# Designing a nanobody against a Weissella copper-binding protein

A phenylalanine juts from a short helix of the target, a copper-binding protein from Weissella, and offers a binder a prominent hydrophobic handhold. Around it lie a cysteine-bearing loop, a second helix and the edge of a β-sheet. The binder is a 122-residue nanobody (VHH). All structures and binding outcomes described here come from computational prediction, and none has been measured.

Target sequence, possibly one domain of the full protein: MANFKVTMQLDDLSCPSCMIKIQKALTGQPGLSKLNVLFNASKIKLVLDDTANNIENIQNILNHLGYPVQKVTVKE

Starting nanobody: QVQLQESGGGSVQPGGSLTLSCAASGYILRIEFMGWFRQAPGKENEGVAAIIISNGRITYADSVKGRFTISRDNAKDTVYLRMNSLKPEDTAIYYCASEIRESEDDDYKWYWGQGTQVTVSS

Predicted complex (target, then binder):
Amino acid sequence: MANFKVTMQLDDLSCPSCMIKIQKALTGQPGLSKLNVLFNASKIKLVLDDTANNIENIQNILNHLGYPVQKVTVKE
Amino acid sequence: QVQLQESGGGSVQPGGSLTLSCAASGYILRIEFMGWFRQAPGKENEGVAAIIISNGRITYADSVKGRFTISRDNAKDTVYLRMNSLKPEDTAIYYCASEIRESEDDDYKWYWGQGTQVTVSS
Repeated sequence: MANFKVTMQLDDLSCPSCMIKIQKALTGQPGLSKLNVLFNASKIKLVLDDTANNIENIQNILNHLGYPVQKVTVKE
Repeated sequence: QVQLQESGGGSVQPGGSLTLSCAASGYILRIEFMGWFRQAPGKENEGVAAIIISNGRITYADSVKGRFTISRDNAKDTVYLRMNSLKPEDTAIYYCASEIRESEDDDYKWYWGQGTQVTVSS
């Protein structure tokens, strides 16, 4: 079981509901923990269990919501 | 340890005004976001107004622009929401939320208040 620290850089978050929309979309996803939406930095930080989810799926969810991911950083 | 406390909710007739306040307390290194959210019966939570502390930018939901004003007490960790020209559709529980860093060893986290009821009815 591998847990990776993931940071996703988004375009600037400008709407007051952006944090809630992102939080709601990702909270139910398997294999994600310590989800934190950093509004000021326009980043999402989370811990990924890559046996239960993957970066591509998370990016697809965010793209569908209108929050395209510009950069992904992964650390063990 | 960090707590947000809302106050100022109540009942008012259409066209009336209310001012909500939210005070943050506890061990606070830095606040980056303070704002107001609301949830009406049968509806999803929505953002109403916010201040981004690093650059002073203020944002509003389209439904409240021109009627609501968010402001901050520069000397305290307190934000206010002045609500004018209230409509029945503004009826909701209003929550304060903030992105706060408690220490250099922690990242920012989201904190939520208990909520305060605002009711606008004839």

Residues are numbered sequentially along each chain, without an antibody numbering scheme.

That phenylalanine is F39, and in the starting model the binder surrounds it with F33 from CDR1, I52 from CDR2, and E99 and W110 from CDR3. Binder framework residues cover the helix carrying the target's M19, I20 and K24. CDR2 faces the target loop from D12 to P16, while CDR3 runs along the strand from N36 to L38. Each variant makes one substitution in the current lead, which at first is the starting nanobody.

## Y108F

Y108F, in CDR3, is predicted to leave binding about the same, and the current lead stays. The binder's Y108 hydrogen-bonds to the target's N36 through its own backbone, and F108 does likewise. The substitution removes only the ring hydroxyl, which plays no part in that bond and appears dispensable.

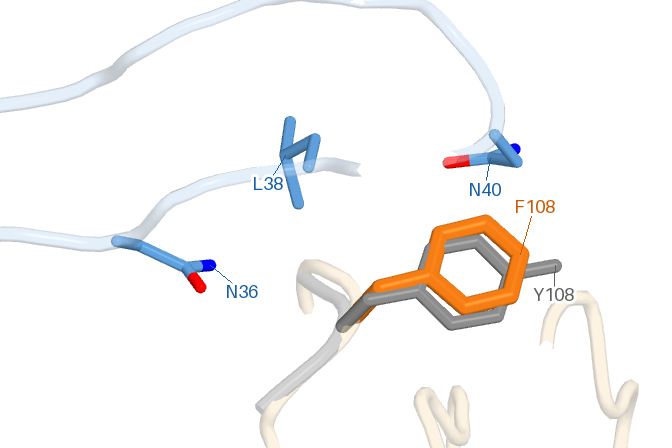
Y108F beside target residues N36, L38 and N40, with the old side chain in gray, the new one in orange and the target's residues in blue. These views use one predicted model apiece and draw its polar contacts as dashes; the discussion ignores those that don't recur across predictions.

## I52T

The CDR2 variant I52T scores below the current lead and is dropped. The binder's I52 rests against the ring of the target's F39. Threonine is similarly branched but smaller and polar, so it probably makes a poorer cover for an aromatic surface. The variant yields no reliable model of the complex, so its contacts are unknown.

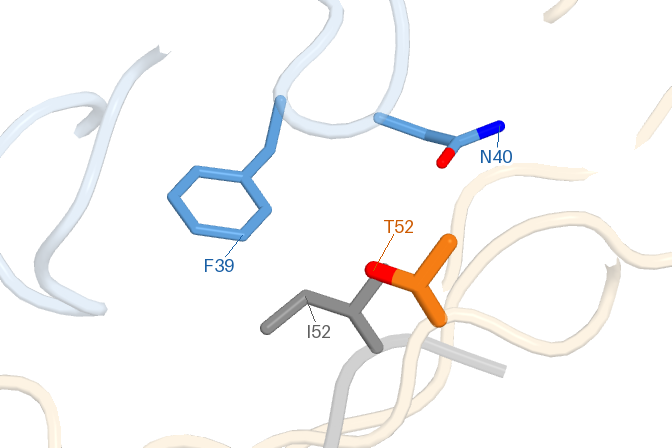
I52T with the target's F39 and N40.

## I52Y

I52Y is predicted to diminish binding, so isoleucine stays. Tyrosine could in principle stack with the target's F39, but it is long and rigid, and again the complex cannot be modelled with confidence. Since a smaller and a larger residue both fare worse, the position seems to call for a nonpolar side chain of about isoleucine's size.

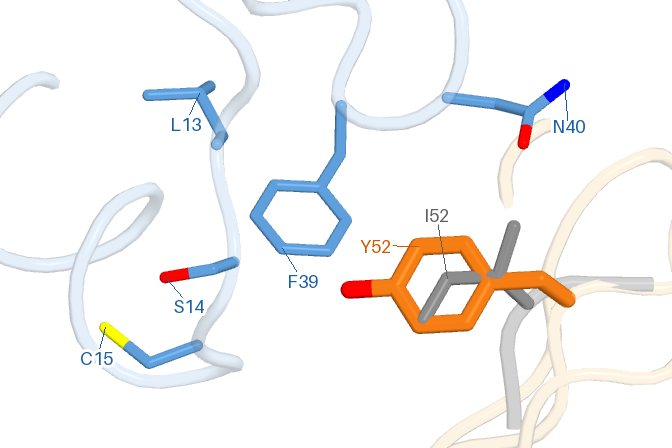
I52Y among target residues L13, S14, C15, F39 and N40.

## D107W

Placing tryptophan in CDR3 with D107W is predicted to be damaging, and the substitution is set aside. The binder's D107 lies against the target's K45, on the β-sheet, and forms a salt bridge with it. Tryptophan adds bulk and has no charge to offer the lysine. Either could matter, and no dependable structure emerges to tell them apart.

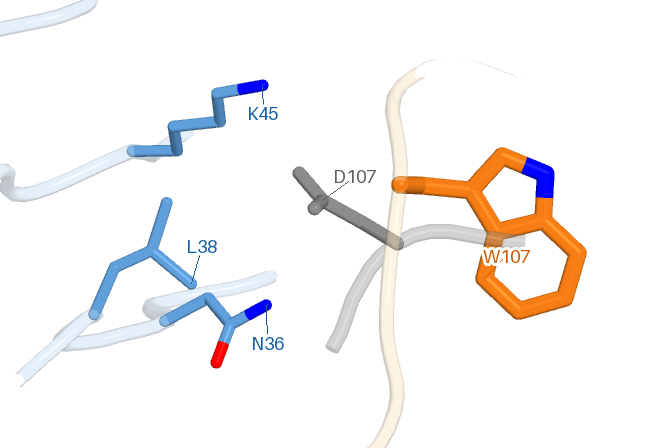
D107W near the target's N36, L38 and K45.

## R57L

R57L, in CDR2, scores below the current lead, which keeps its arginine. The binder's R57 donates a hydrogen bond to the backbone of the target's L13 and leans on S14. Leucine's side chain cannot donate such a bond, so it plausibly suits this polar loop less well. The placement of the variant on the target is too uncertain to confirm that.

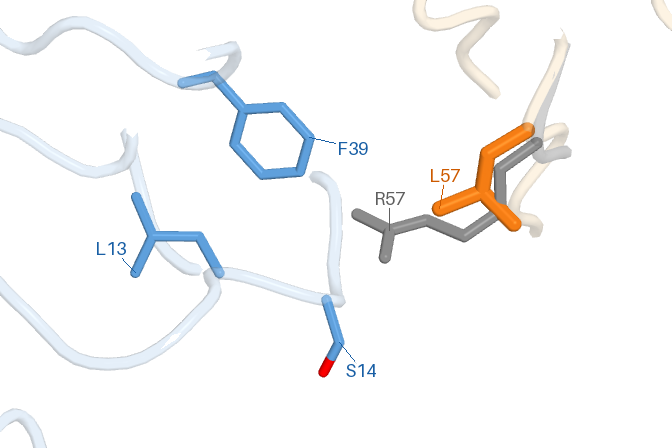
R57L with target residues L13, S14 and F39.

## D107P

With D107P, predicted binding diminishes, and the variant is not kept. Proline gives up the salt bridge to the target's K45 and also restricts the backbone of CDR3. No trustworthy arrangement of the complex is found, but the lost charge is something it shares with D107W.

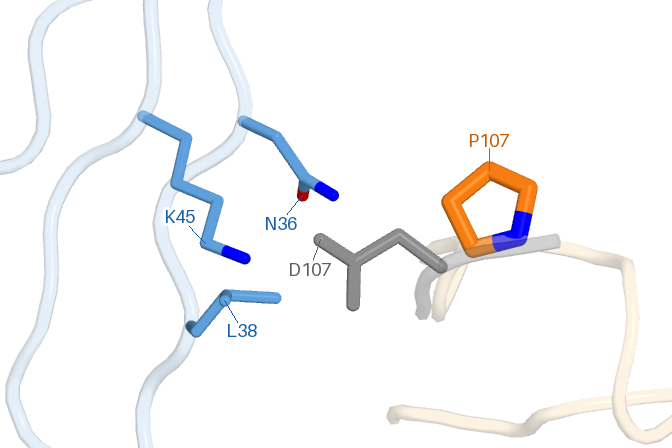
D107P near N36, L38 and K45 of the target.

## T59I

The CDR2 substitution T59I is predicted to boost binding, and this variant becomes the current lead. The binder's T59 touches the target's P16. Isoleucine keeps that contact and also reaches F39. Replacing a hydroxyl with a longer hydrocarbon branch probably fills the nonpolar space between the proline and the phenylalanine more completely.

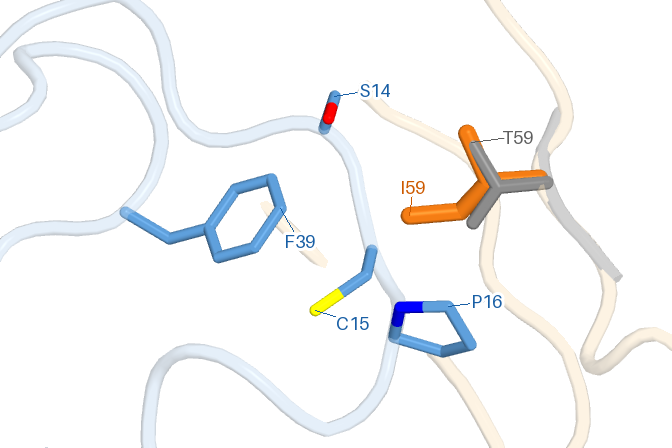
T59I facing target residues S14, C15, P16 and F39.

## D106E

D106E is predicted to be tolerated, with no gain, so the current lead is unchanged. Neither aspartate nor glutamate at this CDR3 position makes lasting contact with the target. The charge is preserved, and the extra methylene has nothing evident to engage.

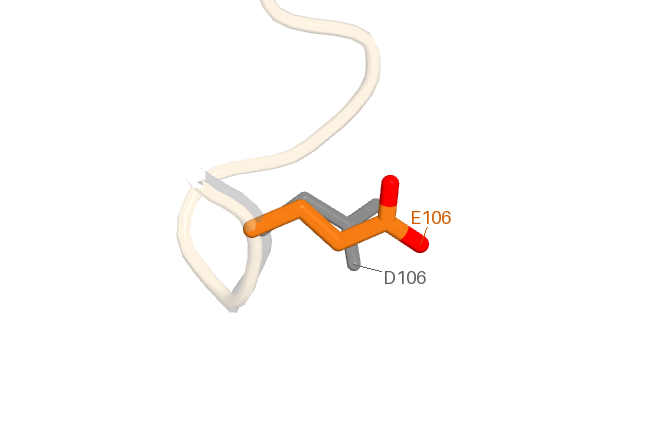
D106E, with no target residue close enough to be drawn.

## E32A

E32A, in CDR1, scores above the current lead and takes its place, joining I59. The binder's E32 touches the target's N40 and hydrogen-bonds to it, whereas alanine keeps only the touch. Losing a hydrogen bond does not in itself explain a gain. One possibility is that confining a flexible, charged side chain here, with the binder's acidic E99 also at N40, costs more than the bond returns.

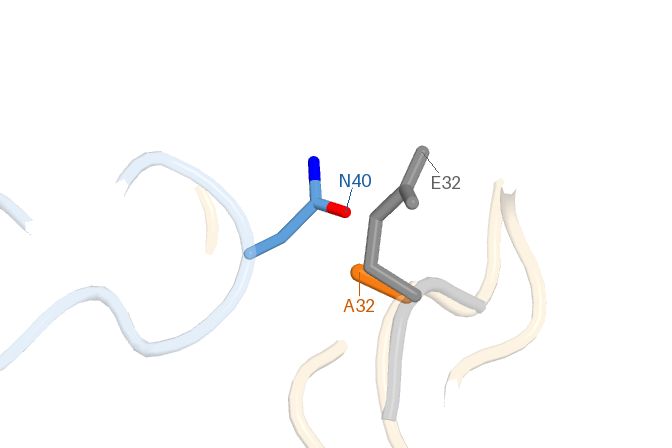
E32A next to the target's N40.

## D107Y

D107Y is predicted to diminish binding sharply and is discarded. The aspartate's salt bridge to the target's K45 disappears, and tyrosine only grazes K45 and N36. Elsewhere, the binder's R57 regains its hydrogen bond to the backbone of the target's L13, which is missing from the current lead's model. That bond is apparently too little to make up for the lost charge pair.

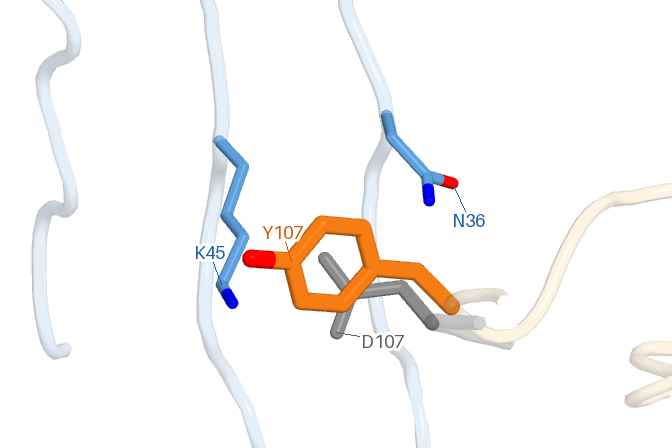
D107Y with target residues N36 and K45.

## E104D

Shortening a CDR3 side chain with E104D makes no appreciable difference to predicted binding, and glutamate is retained. Neither residue settles against the target. As at position 106, exchanging one acid for the other away from the interface seems to matter little.

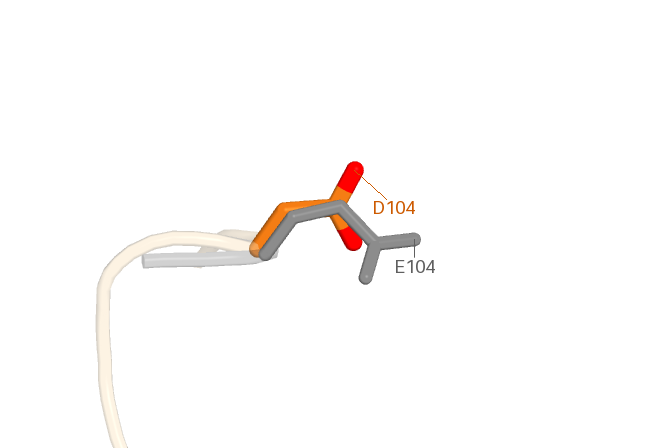
E104D, which has no target residue near enough to show.

## K109T

K109T scores level with the current lead and is not adopted. Lysine and threonine at this CDR3 position both merely brush the target's N36. With so marginal a contact, neither the lysine's length nor its positive charge appears to be needed.

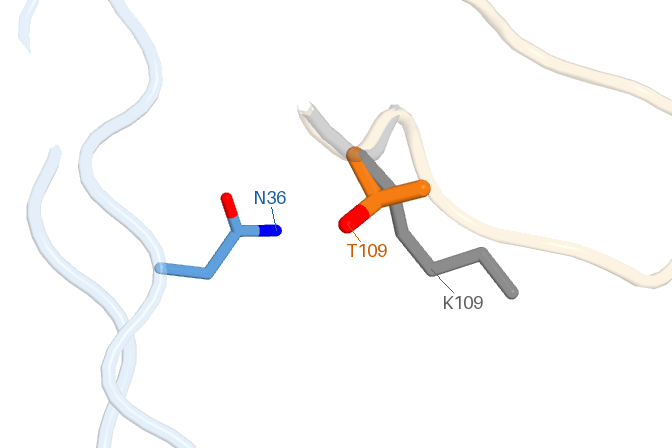
K109T beside the target's N36.

## N55K

N55K, in CDR2, is predicted to be advantageous and is carried forward with A32 and I59 as the current lead. The binder's N55 has no persistent partner on the target, but lysine forms a salt bridge with the target's D12. Its length and positive charge likely let it reach an acidic group at the rim of the site that asparagine leaves unused.

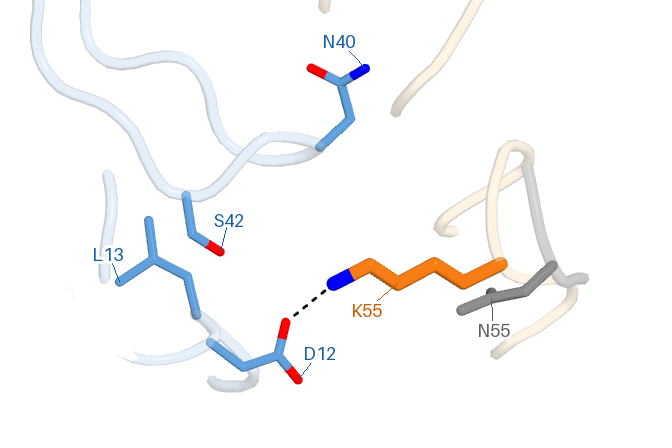
N55K with target residues D12, L13, N40 and S42.

## D107Y in the K55 background

Made in a binder that now carries K55, D107Y scores below the current lead and is again dropped. Tyrosine makes only glancing contact with the target's N36 and none with K45. The salt bridge added on the CDR2 side does not seem to make the one from CDR3 redundant.

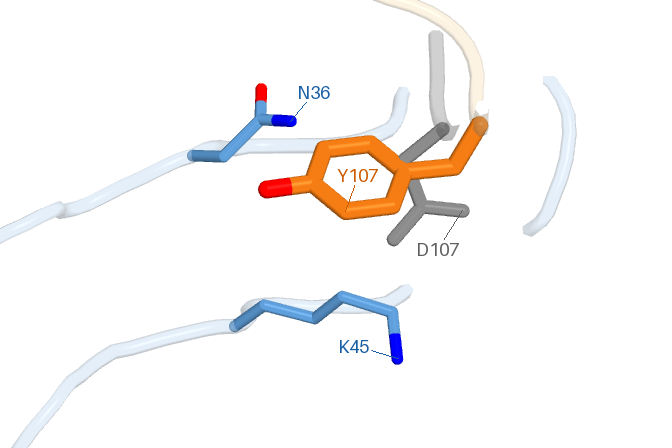
D107Y near N36 and K45 of the target.

## A32T

A32T is predicted to be tolerated without improving binding, so alanine remains. Threonine sits against the target's N40 as alanine does, while the binder's E99 loses its close packing with N40 at no evident cost. Both residues are small and uncharged, which fits the idea that E32A helps by removing the glutamate more than by supplying alanine in particular.

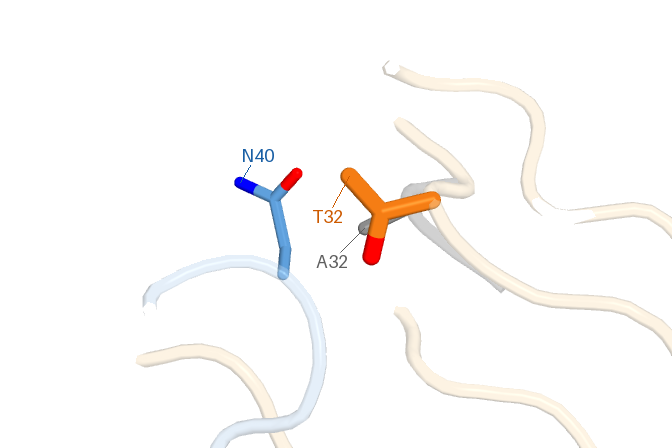
A32T against the target's N40.

## K55S

Predicted binding diminishes with K55S, and the lysine stays. Serine is short and neutral, loses the salt bridge to the target's D12 and finds no stable replacement. Asparagine and serine thus both lack the bridge and both score below lysine, which supports the charge pair as the source of its advantage.

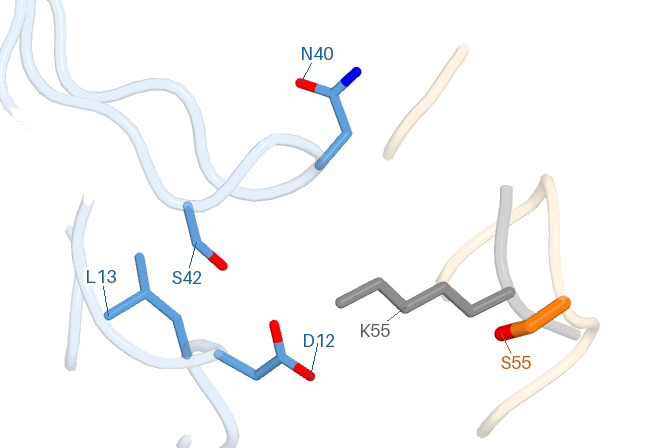
K55S near the target's D12, L13, N40 and S42.

## D107A

D107A is predicted to be damaging and is not taken forward. Alanine makes no sustained contact with the target, so the salt bridge to K45 is gone, and the binder's E99 no longer nestles against the target's N40. That second loss also occurs in A32T without a penalty, which points to the salt bridge. Because alanine is small, excess bulk cannot be the common explanation at position 107, whereas every replacement tried removes the negative charge.

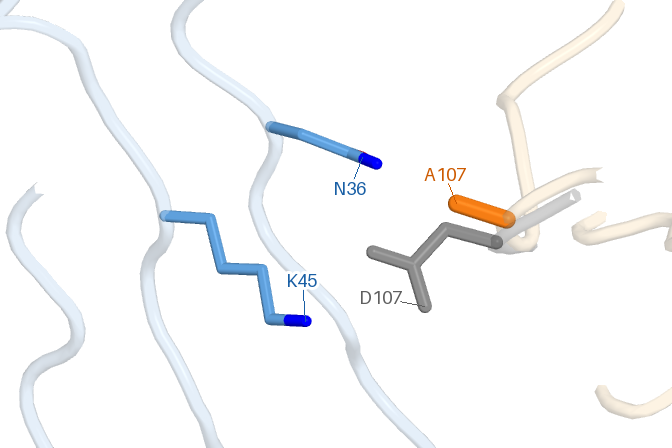
D107A with the target's N36 and K45.

## D106E in the A32 and K55 background

In this background D106E again scores about the same as the current lead, which is retained. Both side chains still make no regular contact with the target, in contrast to the neighboring D107 and its charged partner.

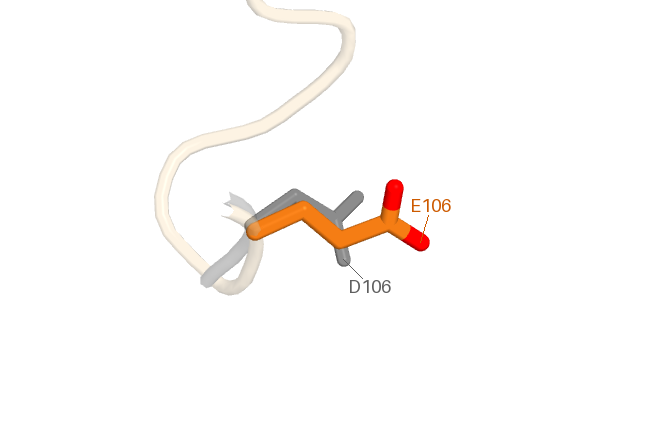
D106E, with no target residue within drawing distance.

## The resulting design

The best design overall combines E32A, N55K and T59I. It scores far above the starting nanobody, although its predicted interface is only moderately confident.

Final nanobody: QVQLQESGGGSVQPGGSLTLSCAASGYILRIAFMGWFRQAPGKENEGVAAIIISKGRIIYADSVKGRFTISRDNAKDTVYLRMNSLKPEDTAIYYCASEIRESEDDDYKWYWGQGTQVTVSS

In this model the binder's I59 lies against the target's C15 and P16, without the F39 contact seen when it is first introduced. The binder's R57 also lacks its starting contacts. The exact fit of CDR2 is therefore uncertain, and R57L is tested only in the starting background.

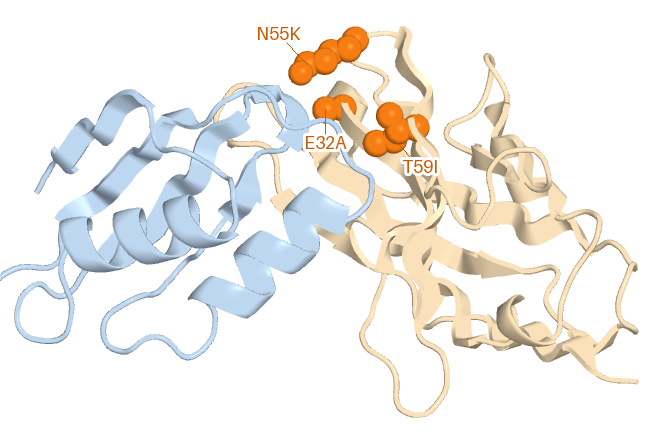
The final complex, with the target in pale blue, the binder in pale orange and the side chains that differ from the start as orange spheres.

## What this target wants from a binder

The predictions favor a hydrophobic center with complementary charges at its edges. The target's F39 is enclosed by the binder's F33, I52, E99 and W110, while the target's M19 and I20 are covered chiefly by the binder's F37 and W112. The binder's E99 and W110 also hydrogen-bond to the target backbone, and its E44 pairs with the target's K24. Of these binder positions only 52 is varied, so the importance of the others is inferred from the models.

Among the positions tested, the predictions favor isoleucine at binder position 52 against F39, isoleucine at 59 against P16, and a small uncharged residue at 32 beside N40. At the edges they favor lysine at 55 for the target's D12 and aspartate at 107 for the target's K45. The substitutions tried at 104, 106, 108 and 109 have little predicted effect.

The predictions argue against threonine or tyrosine at 52, glutamate at 32, leucine at 57 and short neutral residues at 55. Their most consistent warning concerns 107, where every uncharged replacement tried, large or small, is predicted to diminish binding.